Client: An arginine stands out at this site, projecting from a target helix toward the binder, beside a strand that the binder pairs with. The target is a LOG family protein from the TACK group, and the design is a 65-residue minibinder.

Target sequence: MKYIGVAAYSGEVKDIHKEKIRVLIDTLSKECDVEDAILLLGGYWGLMKYIVDYSISKGFKVVLFPPLEREDVKFPSRCIVIRSGSSYRIRSNMLVRSSDILIAAGGGGGTINEIVIAYLEGKNVYVLKNMGLPSDKMELLGNYLDNRRTSVIKYYDRPEELAREVCLDISPL

Starting binder: MRIVIEGEYVRAIIEIKEDGSIVIDIKYKASALSEDSGISEEEIVDDISSLGKKAMRAALEERDS

The two are predicted to dock like this:
Amino acid sequence: MKYIGVAAYSGEVKDIHKEKIRVLIDTLSKECDVEDAILLLGGYWGLMKYIVDYSISKGFKVVLFPPLEREDVKFPSRCIVIRSGSSYRIRSNMLVRSSDILIAAGGGGGTINEIVIAYLEGKNVYVLKNMGLPSDKMELLGNYLDNRRTSVIKYYDRPEELAREVCLDISPL
Amino acid sequence: MRIVIEGEYVRAIIEIKEDGSIVIDIKYKASALSEDSGISEEEIVDDISSLGKKAMRAALEERDS
């Protein structure tokens, strides 16, 4: 069983974001073993909501780690909801620690925080760039955030290329 | 349906509701909440992550059976 963390925007979603997410999830469902994968997300709003709904429609198992402040939101009955009792930033650590790798599908400060946590925790990070969101700034920092080189951050313009590389990384092939 | 899985510092309470939805509550043991425990935050987060994975698998197996 492979645990794929997905960090995504909590704010307003544009059609271009949805189009890129559809290609990302379609390619994951084609190139990965859907039965051997679980997607982990932090909530059910903004771009996260679109990712969750589309991933369920493609047969993915989805687990949600809502922050304490939002644990009473109505979540899809098909999702597993982990109520950690922890606020936003502490919950982000639990999400990333539960993941084998992280996909950053575009976002703000919360997404950037999760990228940094994943890097420091030795988890490879796959960043979708050119989303028109603050996470696009991550490319300015390069593939390694410091000399420790605890993992690698890779940047992709094309969602299908990102997805193929994720599936190769988590595949036992 | 309700399943409890014990970790070292936390427990996971798994509820599989009548509509098939699954909620997993993480509850902290008294030892994990004591400031005199000597238990690091990292150890607690590790226990949550390990127990969370066990709880996810158990819940999926039960719902799918």
């Amino acid at each position: 069983m492979k645990y794929i963390g997905v960090a995504a925007y909590s704010g307003e979603v544009k059609d271009i974001h949805k189009e890129k997410i559809r290609v990302l999830i379609d390619t994951l469902s084609k190139e990965c073993d859907v039965e051997d994968a679980i997607l982990l997300l932090g909530g059910y709003w903004g771009l996260m909501k679109y990712i969750v709904d589309y991933s369920i429609s493609k047969g993915f198992k989805v687990v949600l780690f809502p922050p304490l402040e939002r644990e009473d939101v109505k979540f899809p009955s098909r999702c597993i909801v982990i109520r950690s009792g922890s606020s936003y930033r502490i919950r982000s650590n639990m999400l990333v620690r539960s993941s084998d790798i992280l996909i950053a599908a575009g976002g703000g400060g919360g997404t950037i925080n999760e990228i940094v946590i994943a890097y420091l925790e030795g988890k490879n990070v796959y960043v979708l760039k050119n989303m028109g969101l603050p996470s696009d700034k991550m490319e300015l920092l390069g593939n390694y955030l410091d000399n420790r080189r605890t993992s690698v951050i890779k940047y992709y313009d094309r969602p299908e290329e990102l997805a193929r590389e994720v599936c190769l990384d988590i595949s036992p092939l | 349906m309700r399943i409890v899985i014990e970790g070292e510092y936390v427990r996971a309470i798994i509820e599989i509701k009548e509509d098939g939805s699954i909620v997993i509550d993480i509850k902290y043991k008294a030892s994990a909440l004591s400031e005199d425990s000597g238990i690091s935050e990292e150890e607690i987060v590790d226990d949550i992550s390990s127990l969370g994975k066990k709880a996810m698998r158990a819940a999926l197996e039960e719902r799918d059976s």

Consultant: Every structure and every shift in binding here is a computer prediction, with nothing measured. Each candidate is compared with the parent sequence, meaning the best design so far.

Client: Binder V45, on the helix, rests against that arginine, target R97. What does V45E do?

Consultant: It outperforms the starting binder in silico and becomes the parent sequence. The glutamate still lies against R97 and adds a hydrogen bond to target N93. An acidic side chain probably suits this polar, positively charged patch better than valine.

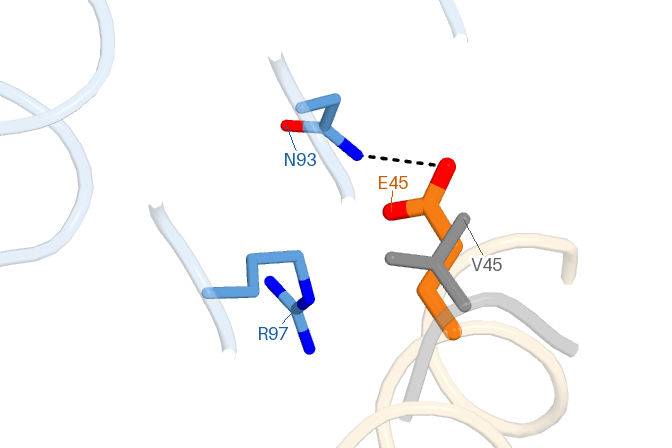
V45E beside target N93 and R97, with the old side chain gray, the new one orange and target residues blue. Dashes in these pictures mark polar contacts in a single prediction; the text goes by what most predictions agree on, which may be fewer bonds.

Client: Farther along the helix, binder R63 hydrogen-bonds to the backbone of target R78. How about R63Q?

Consultant: This candidate outperforms the parent sequence in silico, so the change is kept. Glutamine preserves the hydrogen bond, and both it and binder A59 settle against target I80. Binder K53 gains a bond to the target R97 backbone but nears the like-charged target K123, while some packing on target Y3, F65 and R97 disappears. A shorter, neutral side chain may sit more easily beside I80.

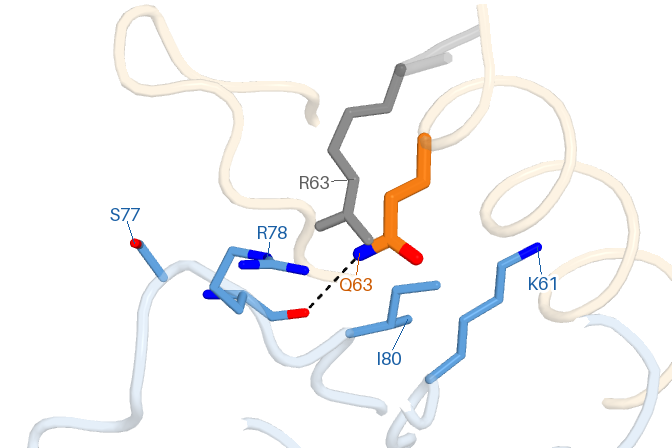
R63Q with target K61, S77, R78 and I80.

Client: Binder I22, in the third strand, touches target I80 and pairs its backbone with target V81. What happens with I22S?

Consultant: In silico it underperforms by a wide margin and is dropped. Serine keeps the same partners, so the contacts alone don't explain it. A small polar group likely buries much less hydrophobic surface.

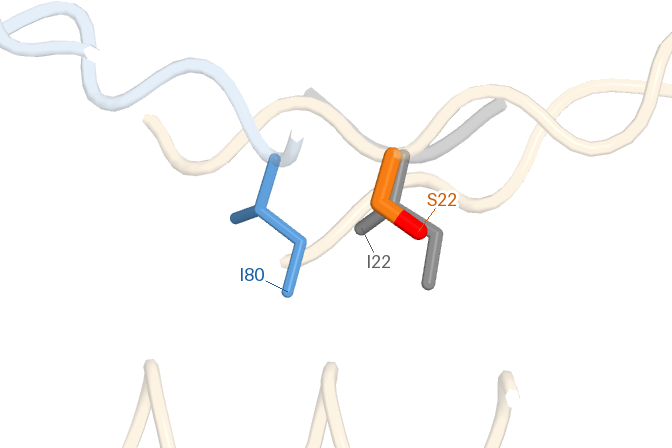
I22S next to target I80.

Client: On the binder helix, S49 touches and hydrogen-bonds to target R97, and A59 meets target I80. What about S49A+A59I?

Consultant: The pair heavily underperforms in silico, and neither change stays. A49 touches R97 without the hydrogen bond, and I59 only grazes I80. Binder Q63 loses its contacts with target R78 and I80, and binder K53 its backbone bond, though binder R57 now leans on target Y3. Lost polar bonds or crowding at 59 could be responsible, but the two changes can't be separated.

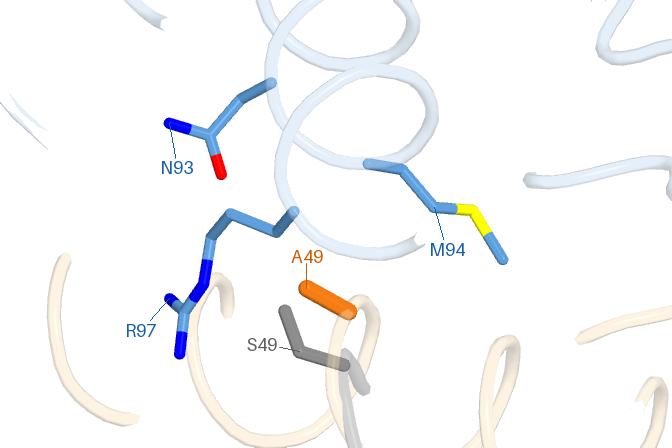
S49A among target N93, M94 and R97.

Client: Binder V23, in the pairing strand, lies against target R83. And V23I?

Consultant: It comes out level in silico, so valine remains. Isoleucine reaches target V81 as well as R83, but the extra contact apparently adds little.

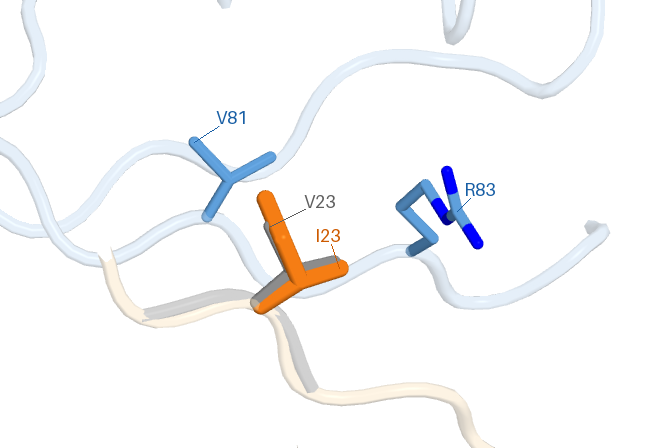
V23I with target V81 and R83.

Client: Back at binder S49, with its hydrogen bond to target R97, how does S49P fare?

Consultant: It greatly underperforms the parent sequence in silico and is discarded. Proline still touches R97, but the hydrogen bonds to that residue from binder positions 49 and 53 are gone. Proline also lacks the amide hydrogen a helix relies on, so it probably distorts this stretch.

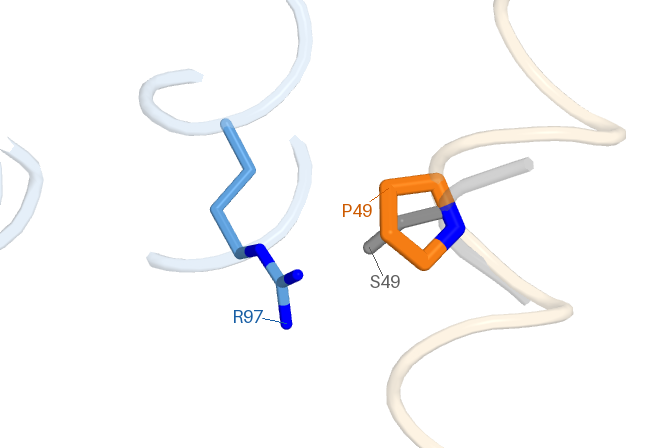
S49P beside target R97.

Client: What if binder I22, against target I80 and paired with V81, takes the change I22W?

Consultant: That underperforms in silico, though less severely than serine, and isoleucine stays. Tryptophan keeps both contacts. Elsewhere, binder K53 trades its backbone bond for contact with target Y3, and binder M56 reaches target F65. The two results suggest that position 22 favors a medium-sized hydrophobic residue.

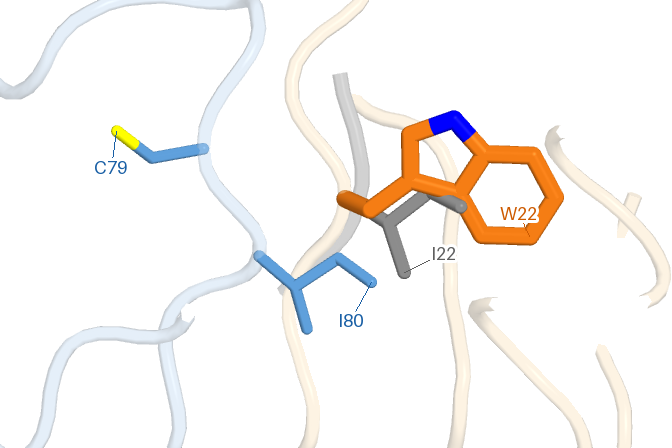
I22W with target C79 and I80.

Client: Its strand neighbor, binder S21, touches target S77. What comes of S21Q?

Consultant: The computed result is a tie, and serine is retained. Glutamine keeps that contact and adds hydrogen bonds to the backbones of target F75 and P76. Such bonds may merely replace ones made with water.

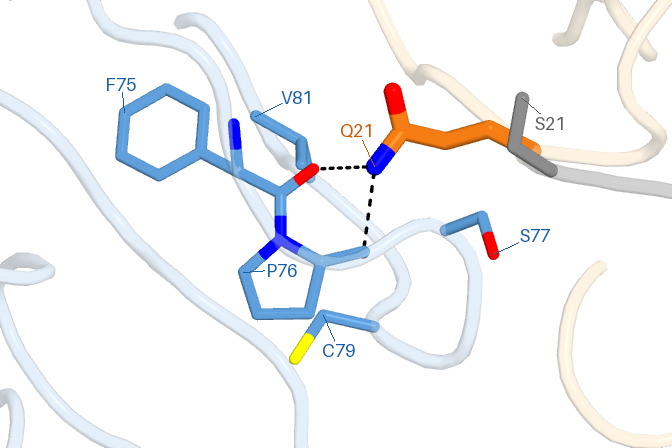
S21Q with target F75, P76, S77, C79 and V81.

Client: In the binder helix, I48 rests on target M94, and S49 bonds to target R97. How does I48M+S49V do?

Consultant: Together they outperform in silico, and both join the parent sequence. M48 stays on M94, while V49 contacts M94 and R97. Binder E45 now lies against target N93 and forms a salt bridge with R97. Binder K53 loses its backbone bond but moves clear of target K123. Better hydrophobic cover of M94 and the salt bridge plausibly outweigh the lost hydrogen bonds, though neither change can take the credit alone.

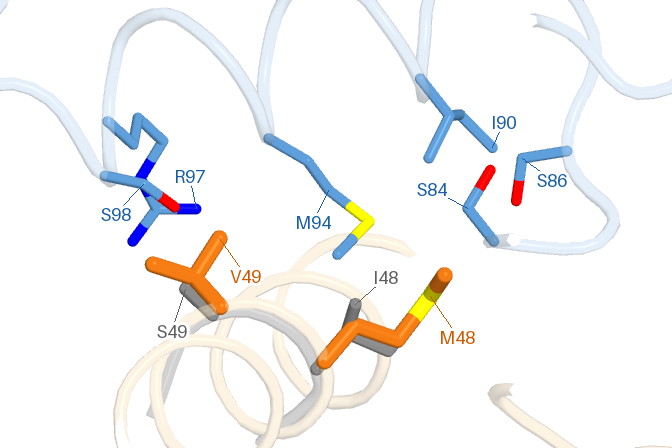
I48M+S49V with target S84, S86, I90, M94, R97 and S98.

Client: Binder I26, in the third strand, pairs with the backbone of target R83 and touches target S84. What about I26N?

Consultant: It underperforms sharply in silico, so isoleucine is kept. Asparagine holds the same contacts, but binder V49 parts from target M94, and binder E45 no longer packs against target N93. My inference is that isoleucine helps seat the binder helix, which a polar residue does poorly.

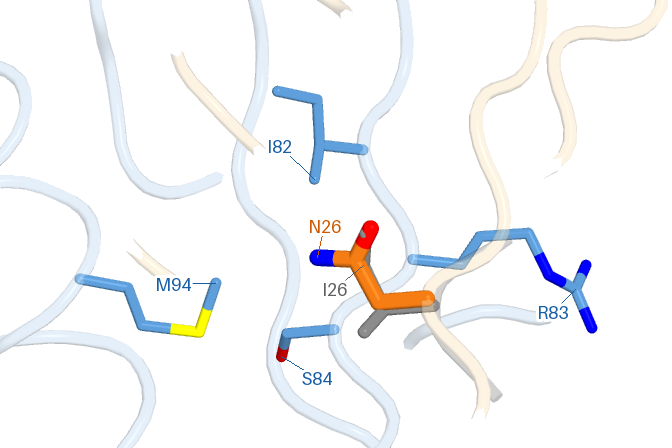
I26N with target I82, R83, S84 and M94.

Client: Binder V4, in the first strand, has no stable contact with the target. Does V4I matter?

Consultant: It matches the parent sequence in silico and isn't adopted. Isoleucine also stays off the target, and a new contact between binder M56 and target L40 brings no evident benefit.

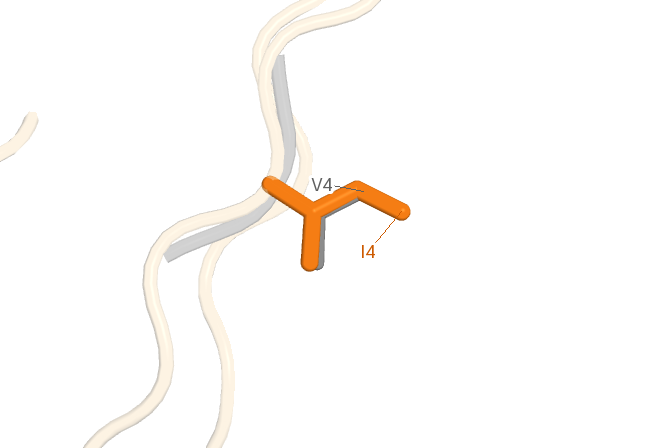
V4I, with no target residue near enough to draw.

Client: Binder R57, on the helix, only brushes target Y3. What does reversing its charge with R57E do?

Consultant: Predicted binding is about unchanged, so arginine stays. Glutamate is just as marginal against Y3, and binder L60 slips off target M1. Charge seems unimportant at this position.

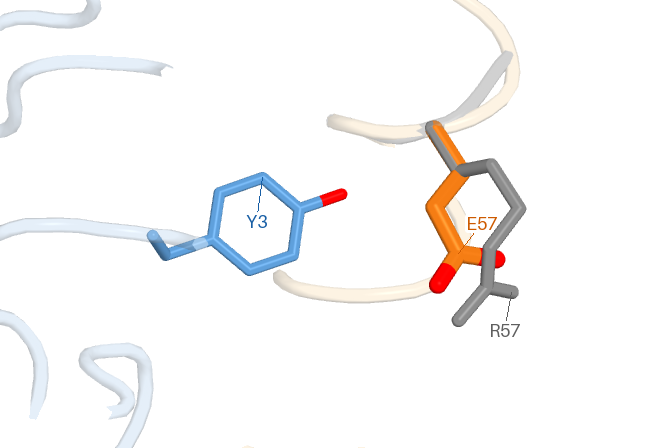
R57E near target Y3.

Client: Next door, binder A58 makes no lasting target contact. How about A58V?

Consultant: The two run even in silico, and alanine remains. Valine doesn't engage the target either. Target M94 gains contact with binder I26 and loses it with binder M48, while binder D64 nears the like-charged target E35, all without apparent net effect.

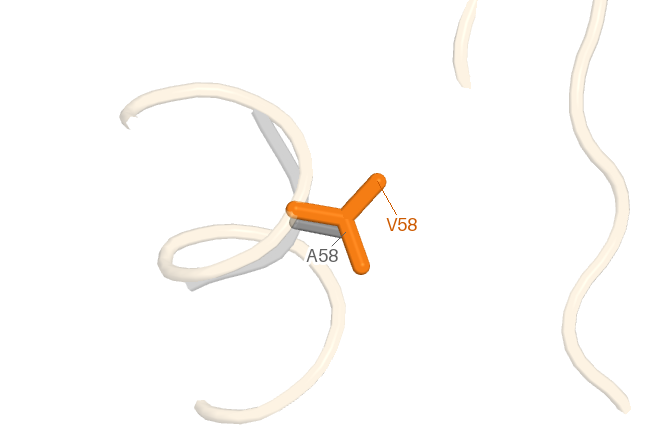
A58V, with no target residue in drawing range.

Client: Binder E6, in the first strand, is also off the interface. And E6D?

Consultant: No real difference emerges in silico, and the parent sequence stands. Aspartate keeps the charge and likewise finds no steady partner on the target.

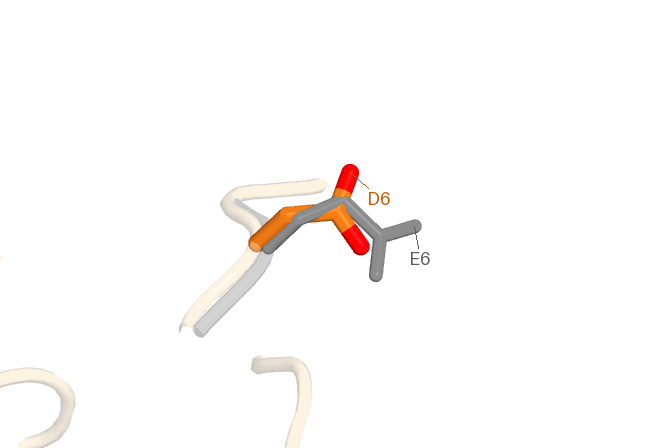
E6D, with no target residue close enough to show.

Client: A30P+R57E combines a binder loop position free of the target with the arginine that skims target Y3. What follows?

Consultant: This candidate is on a par with the parent sequence in silico and is set aside. P30 makes no stable target contact and E57 hardly reaches Y3. The loop seems to tolerate proline, unlike helix position 49.

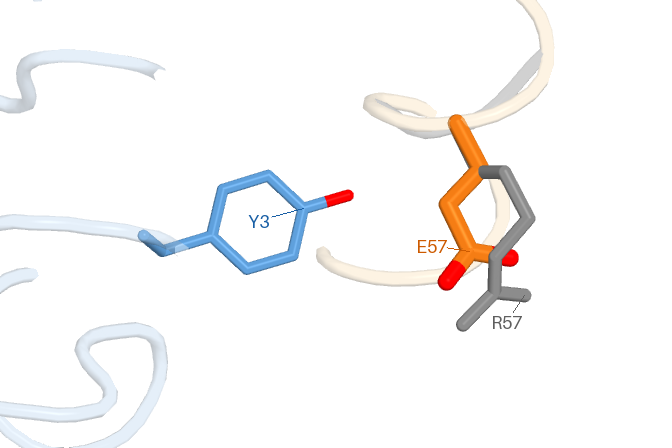
The R57E change beside target Y3.

Client: Binder loop residues L33 and E35 have no consistent target contacts. What about L33V+E35P?

Consultant: The pair is neutral in silico and isn't carried forward. Neither new residue engages the target, which is probably why.

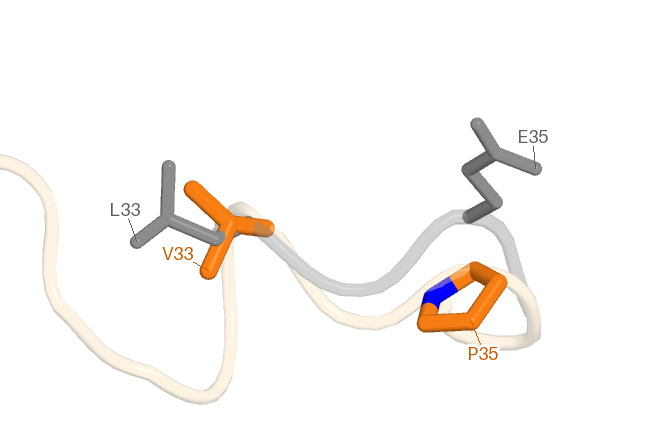
L33V+E35P, with no target residue near enough to appear.

Client: Which design comes out best overall?

Consultant: The one carrying V45E+I48M+S49V+R63Q. It far outperforms the starting binder in silico, and its interface is predicted with confidence.

Final binder: MRIVIEGEYVRAIIEIKEDGSIVIDIKYKASALSEDSGISEEEIEDDMVSLGKKAMRAALEEQDS

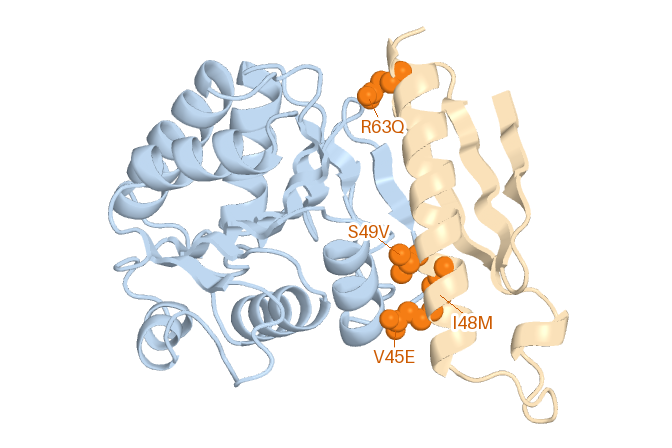
The whole final complex, with the target pale blue, the binder pale orange and side chains that differ from the start as orange spheres.

Client: So what does this target want from a binder?

Consultant: The predictions favor a strand and a helix working together. Binder positions 22, 24 and 26 pair with the backbone of target V81 and R83 and carry isoleucines, which cover target I80, I82 and S84. Binder D25 adds a salt bridge to R83.

On the helix, they favor acidic residues at 45 and 46 facing target R97, hydrophobic ones at 48 and 49 over target M94, and glutamine at 63 by target R78 and I80. Binder M56, A59 and L60 cover the patch around target Y3, V63 and I80, and binder D64 pairs with target K61, though none of these is varied alone.

They argue against small polar residues at 22 or 26, tryptophan at 22, proline at 49, and the combination S49A+A59I. Extra contacts from 21 or 23, and the changes away from the interface, leave predicted binding about where it is.